# Side-chain replacements in a nanobody against rat FGF1

The target was rat fibroblast growth factor 1 (FGF1), a heparin-binding signalling protein. Its site combined aromatic and aliphatic side chains on strands with charged residues lying mostly in loops.

Target sequence: FNLPLGNYKKPKLLYCSNGGHFLRILPDGTVDGTRDRSDQHIQLQLSAESAGEVYIKGTETGQYLAMDTEGLLYGSQTPNEECLFLERLEENHYNTYTSKKHAEKNWFVGLKKNGSCKRGPRTHYGQKAILFLPLPVSSD

Starting nanobody: QLQLVESGGGLVQAGGSLRLSCTASGSSNLMGWFRQGPGKEREFVAYIIVIDGGTYYADSVKGRFTISRDNAKNTLYLQMNSLKSEDTAVYYCAADSTDSDTGFVWGKGTRVTVSS

The two are predicted to dock like this:
Amino acid sequence: FNLPLGNYKKPKLLYCSNGGHFLRILPDGTVDGTRDRSDQHIQLQLSAESAGEVYIKGTETGQYLAMDTEGLLYGSQTPNEECLFLERLEENHYNTYTSKKHAEKNWFVGLKKNGSCKRGPRTHYGQKAILFLPLPVSSD
Amino acid sequence: QLQLVESGGGLVQAGGSLRLSCTASGSSNLMGWFRQGPGKEREFVAYIIVIDGGTYYADSVKGRFTISRDNAKNTLYLQMNSLKSEDTAVYYCAADSTDSDTGFVWGKGTRVTVSS
């Protein structure tokens, strides 16, 4: 089993391997990535619904990461079934996140090299765009 | 293709210090150290963001280990102080290469043994 051991007591940053951006949920519900480590909207609280199933919430706005029926990532003010992601610890020590709602389609959370969202239908296993590294928010 | 060469491992007494080095032959967005102790899974130790020098540490090494990078030499360091027996592991240099199609590029590892 490549399920991560979840200890989500503290917020995390999700660093994307493709371009080195941190996943960001903006107040208007736009999801993208930024390299600015001081950005207020990259701090994420992960919480387990069950083993391997997580919500990903921006701590500043309280919005949940979600993926709609077209595979577009967005921020939702309330948790719903589009907000559940299957978290996998891959053999390369990165995590991947797939939409639980669209599990049969294998749609991943992904960012393009320029930091914009990659739509779910454009994602597939093996891409750098879908590889995320959870980092502590503050370096101690 | 990015290549990583570690050095600096060895035998050291508990309470002692050791400095690991990793020379890189290419560019990356993030570099780091992982370790794998006997019978354990490979675990994160420390990261450094190449562009701005931001650092991140595993809780188990905070205050004892320092990651740093010399940009001119494209060399990553891990200064390990106050070593404990649980720090015994093979330490791997890792880099998130700008040119790689996959996740981390890994070095071959350098062994650190902390004796009591």

Numbering runs sequentially along each chain and follows no antibody scheme. Initially, binder L30, Y47, I49, Y56 and F104 covered a hydrophobic surface that included target Y15, Y94, L133 and L135. Binder D52 and D96 formed salt bridges with target R37 and K128, respectively. Every structure and effect here was computed, and none was measured.

Each mutant was compared with the reference, meaning the best design up to that point.

## I49→W

The replacement I49→W was predicted to be harmless but no improvement, so I49 stayed. Isoleucine had touched target Y15, and tryptophan also reached G20 and R37. Binder L30 lost target L133, however, so losses elsewhere may have offset the wider coverage.

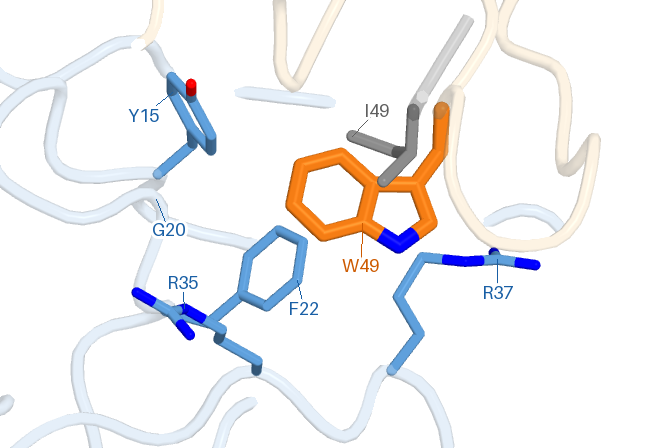
I49→W near target Y15, G20 and R37, with the old side chain gray, the new one orange and target residues blue. In every panel, a dashed line is a polar contact in that particular model; a bond that most other predictions lack is treated as absent in the text.

## N29→I and D96→F

Together, N29→I and D96→F scored far below the reference and were discarded. Binder N29 had rested against target G20, while D96 had hydrogen-bonded to Y15, S17 and Y94 and paired with K128. The mutant could not be placed reliably. Phenylalanine cannot sustain that polar network, a plausible cause, although neither replacement was tested alone.

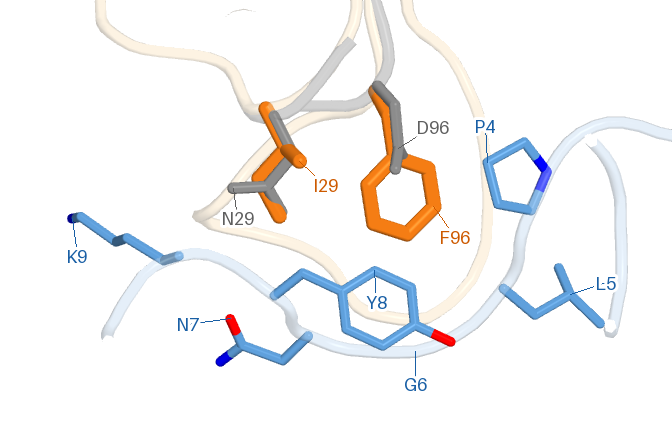
N29→I and D96→F near target P4 through K9, with the old binder laid onto the new pose.

## Y56→W and G103→M

The predicted effect of Y56→W with G103→M was positive, and this mutant became the reference. Binder W56 kept tyrosine's contact with target R37, L135 and P136, exchanged L13 for S139, and hydrogen-bonded to the P136 backbone instead of R37. Its neighbours T55 and Y57 gained backbone hydrogen bonds to target D140. Binder M103 settled against target L131, which glycine had only grazed. This comparison alone could not divide the credit.

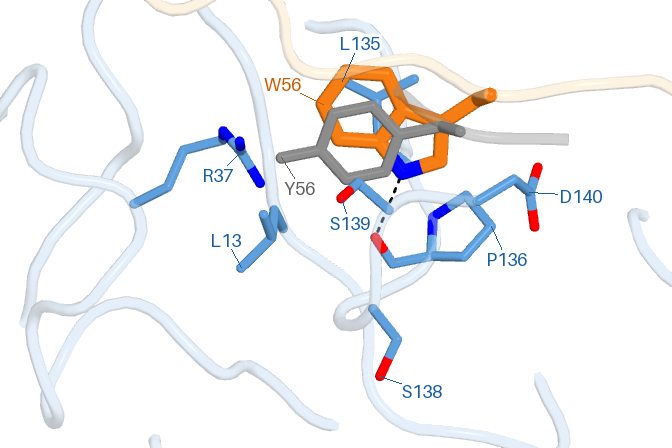
Y56→W among target R37, L135, P136, S139 and D140.

## Y47→M and D101→W

Combining Y47→M with D101→W made no appreciable difference, and neither was kept. Binder position 47 left target L133 and L135 for P4. W101 lay against target N92, Y125, G126 and L131, whereas aspartate had hardly reached the surface. The nanobody shifted, apparently trading one set of contacts for another of similar worth.

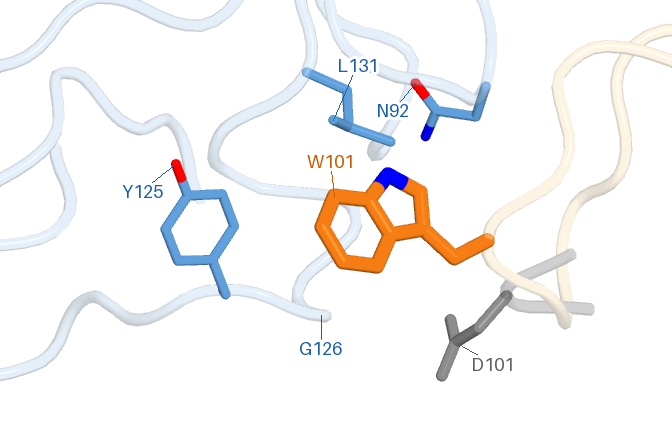
D101→W near target N92, Y125, G126 and L131, with the old binder overlaid on the new pose.

## Y47→T and W56→V

The pair Y47→T and W56→V was predicted to be very harmful and was dropped. The binder's two aromatic side chains had covered target R37, L133, L135, P136 and S139, and no dependable pose emerged without them. Short, branched side chains probably could not span that surface, though the blame could lie with either or both.

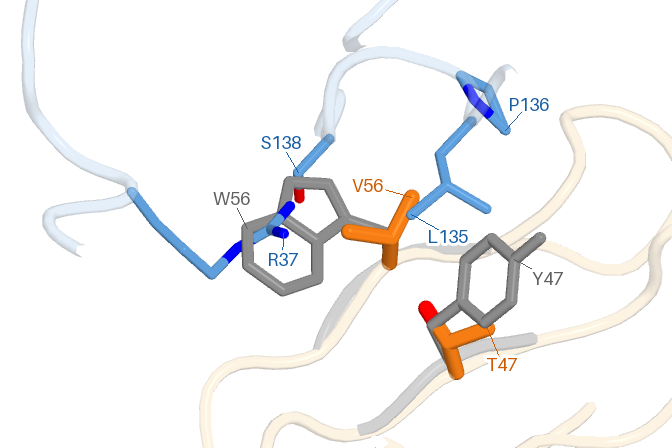
Y47→T and W56→V near target R37, L135 and P136, with the old binder superimposed on the new pose.

## W56→Y

On its own, W56→Y scored below the reference, so tryptophan remained. Tyrosine still met target L135, P136 and S139 but lost R37 and the hydrogen bond to the P136 backbone. The backbone bonds from binder T55 and Y57 to target D140 also disappeared, although T55 found other hydrogen bonds. This isolated a benefit of tryptophan, whose larger ring and NH group may have aligned this stretch with the target's tail.

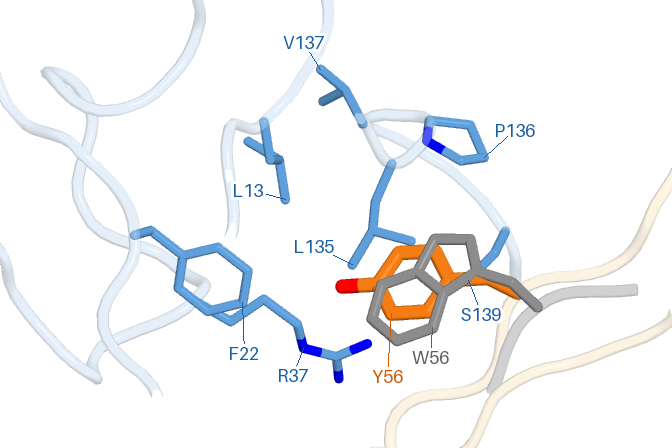
W56→Y beside target R37, L135, P136 and S139.

## T55→Y and F104→A

A strongly negative predicted effect ruled out T55→Y with F104→A. Binder Y55 leaned on target S139 in place of threonine's backbone bond to D140, and binder Y57 lost D140 too. A104 still touched target N92 and Y94, but alanine offers far less surface than phenylalanine. Either the disturbed tail contacts or the missing ring could have been responsible.

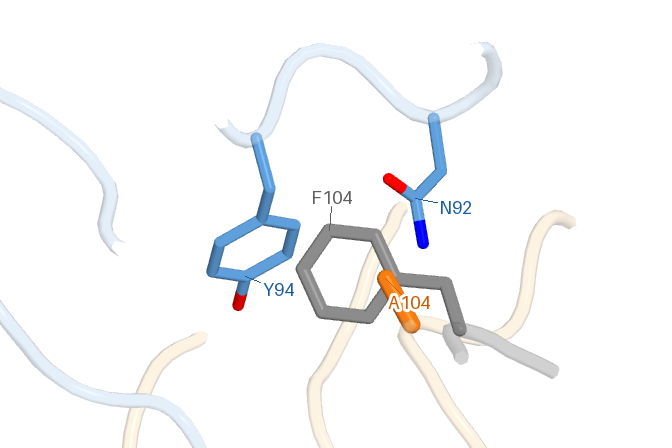
F104→A beside target N92 and Y94.

## W56→Q and D101→Y

The mutant carrying W56→Q and D101→Y scored far below the reference and was set aside. Its placement was too uncertain for new contacts to be read. Binder D101 had only brushed target G126 and K128, so removing the well-seated W56 ring seemed the likelier cause, though this was not isolated.

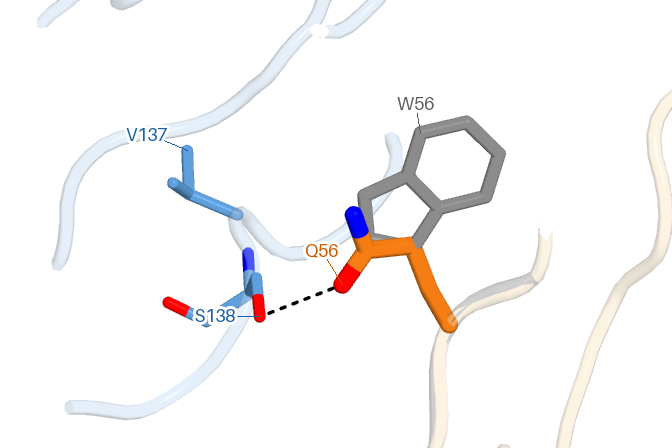
W56→Q near target V137 and S138, with the old binder laid onto the new pose.

## I51→R and T102→P

Jointly, I51→R and T102→P were predicted to be slightly helpful, and both were carried forward. Binder R51 lay against target R35, which isoleucine had scarcely reached, but this brought like charges together. P102 made no steady contact, whereas threonine had grazed target K128. The contacts did not clearly explain the gain; proline may have stiffened the binder's loop.

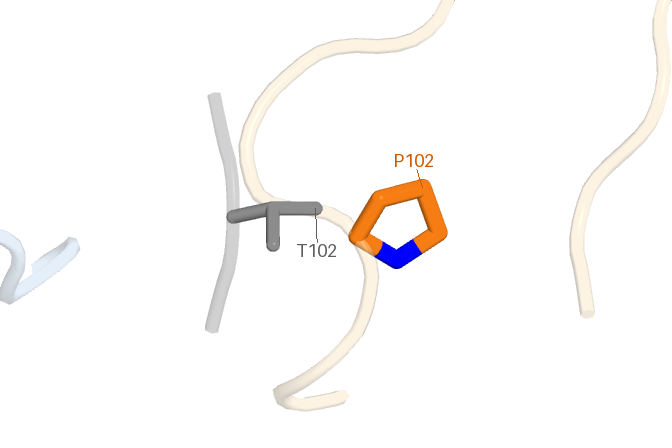
T102→P, with no target residue close enough to be drawn.

## R51→F

R51→F scored slightly above the reference and was adopted. Phenylalanine preserved the contact with target R35 without a positive charge. Relief of repulsion was a reasonable explanation, and an aromatic face is generally a suitable neighbour for arginine.

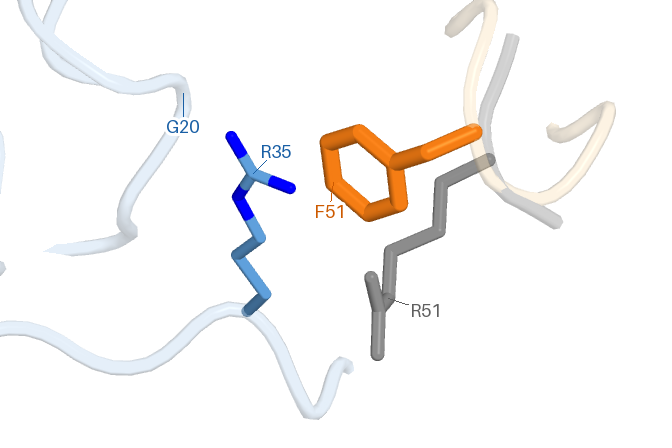
R51→F beside target G20 and R35.

## N29→D and W56→Y

For N29→D with W56→Y, the predicted effect was strongly negative, and the reference stood. Binder position 29 left target G20 and only skimmed Y15, S17 and K128. Y56 touched target L13, L135 and P136 but lacked tryptophan's hydrogen bond. As the nanobody moved, F51 lost target R35 and the backbone bonds to D140 broke. Tyrosine had already been unfavorable, and aspartate may have added to the cost.

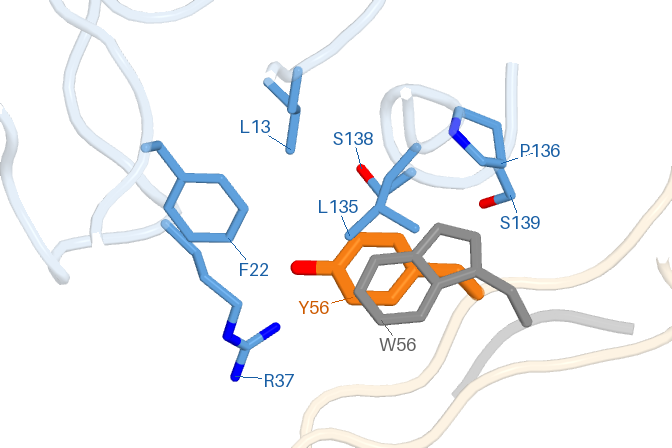
W56→Y among target L13, R37, L135 and P136.

## W56→Y in the F51 and P102 background

Tried alone again, W56→Y was predicted to be harmful and was not retained. Tyrosine met target L13, P136, V137 and S138, giving up R37, L135, S139 and the bond to the P136 backbone. The pose changed, separating binder Y47 from target L133. The penalty was smaller than in the preceding pair, suggesting that N29→D had contributed there.

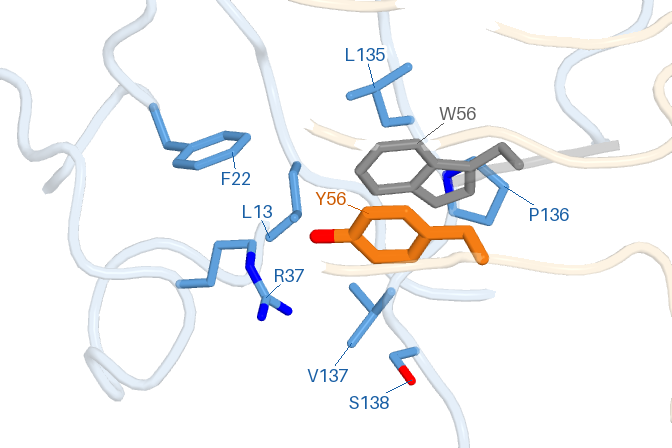
W56→Y near target L13, P136, V137 and S138.

## M103→G

The reversion M103→G scored above the reference and took its place. Methionine had contacted target G126 and L131, while glycine only brushed N92 and L131. Binder D96, however, gained hydrogen bonds to target S17 and Y94 and a salt bridge with K128, while losing its bond to Y15. Removing bulk may have let the loop seat this aspartate better. The earlier joint gain thus probably came from W56.

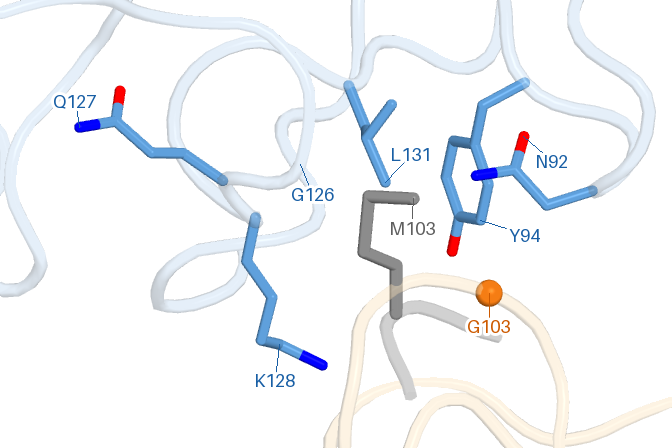
M103→G near target N92, G126, K128 and L131.

## I49→L and F104→L

I49→L with F104→L scored about level with the reference, which was left unchanged. Binder L49 added target F22 and R37 to the existing Y15 contact, and L104 still met target Y94. Both replacements preserved hydrophobic character, which may explain why the pair was tolerated.

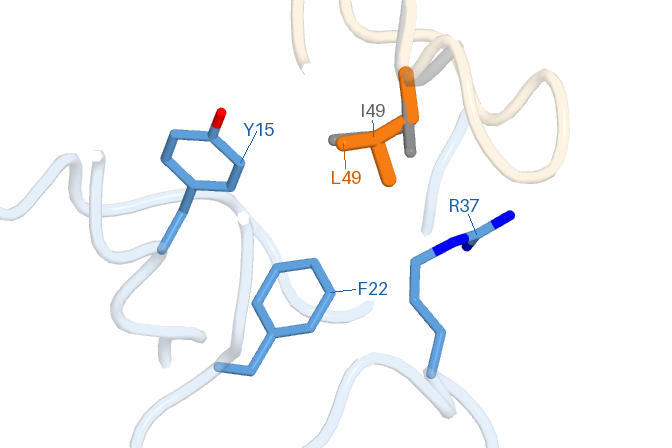
I49→L beside target Y15, F22 and R37.

## G54→W and F104→E

Introducing G54→W and F104→E was predicted to be very harmful, and both were rejected. Binder W54 pressed against target R37 and S139, which glycine had hardly touched, while binder I49 lost Y15 and F51 lost R35. E104 stayed against target Y94 and gained a backbone hydrogen bond to N92. Crowding at 54 or a charge at the formerly hydrophobic 104 could have outweighed the new contacts.

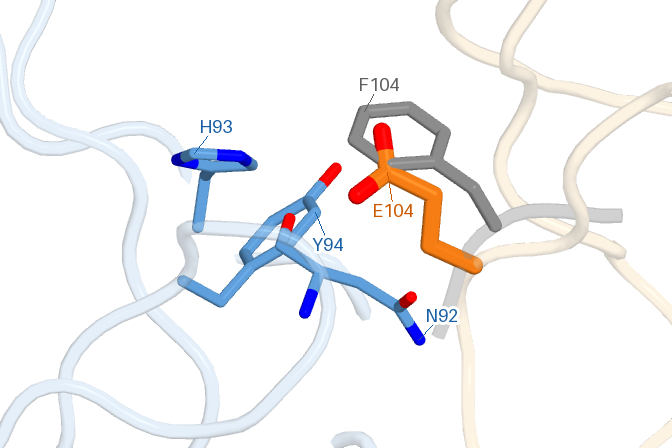
F104→E beside target N92, H93 and Y94.

## F51→I

The predicted effect of F51→I was neutral, so F51 stayed. Both side chains rested against target R35. An aromatic ring therefore seemed unnecessary, consistent with phenylalanine's small advantage over arginine having come from removing the charge.

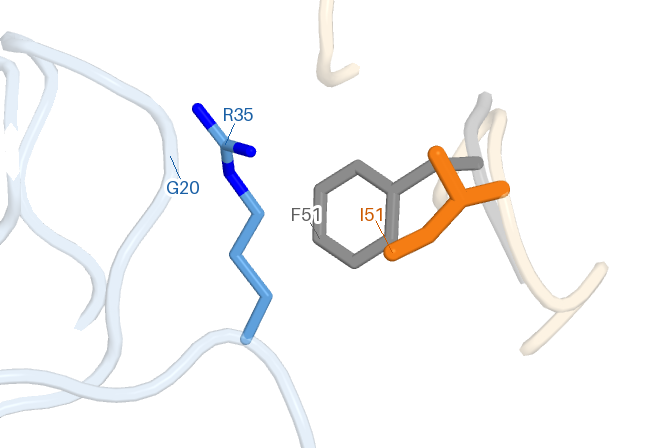
F51→I beside target G20 and R35.

## The resulting design and what the target favored

Best design overall: QLQLVESGGGLVQAGGSLRLSCTASGSSNLMGWFRQGPGKEREFVAYIIVFDGGTWYADSVKGRFTISRDNAKNTLYLQMNSLKSEDTAVYYCAADSTDSDPGFVWGKGTRVTVSS

This nanobody carried I51→F, Y56→W and T102→P. It scored far above the starting design, and its interface was predicted with confidence.

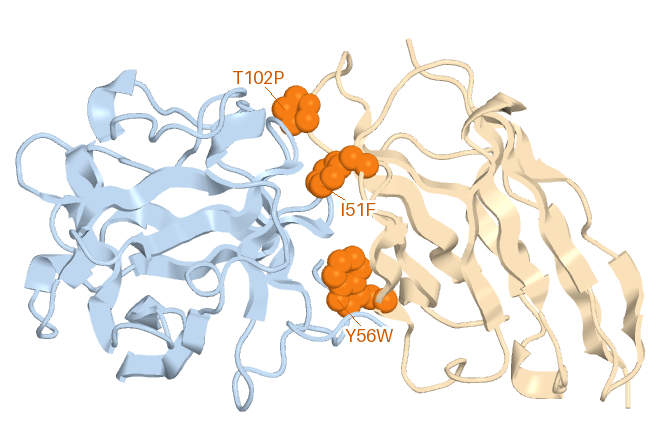
The whole final complex, with the target pale blue, the binder pale orange and the side chains that differ from the start as orange spheres.

The predictions most clearly favored tryptophan at binder position 56, lying against target R37, L135, P136 and S139 and hydrogen-bonding to the P136 backbone. They also favored glycine at 103, apparently because it let binder D96 engage target S17, Y94 and K128. Binder L30, Y47, I49 and F104 supplied hydrophobic cover for target Y15, Y94, L133 and L135, and binder D52 paired with target R37.

Position 49 tolerated other hydrophobic side chains, and position 51 did about equally well with phenylalanine or isoleucine. Proline at 102 was compatible, though never tested alone. The predictions argued against tyrosine at 56, methionine at 103 and, mildly, a positive charge beside target R35. On the less certain evidence of paired replacements, they also disfavored still smaller residues at 56, aspartate at 29, phenylalanine at 96, bulky rings at 54 or 55, and a tiny or acidic side chain at 104.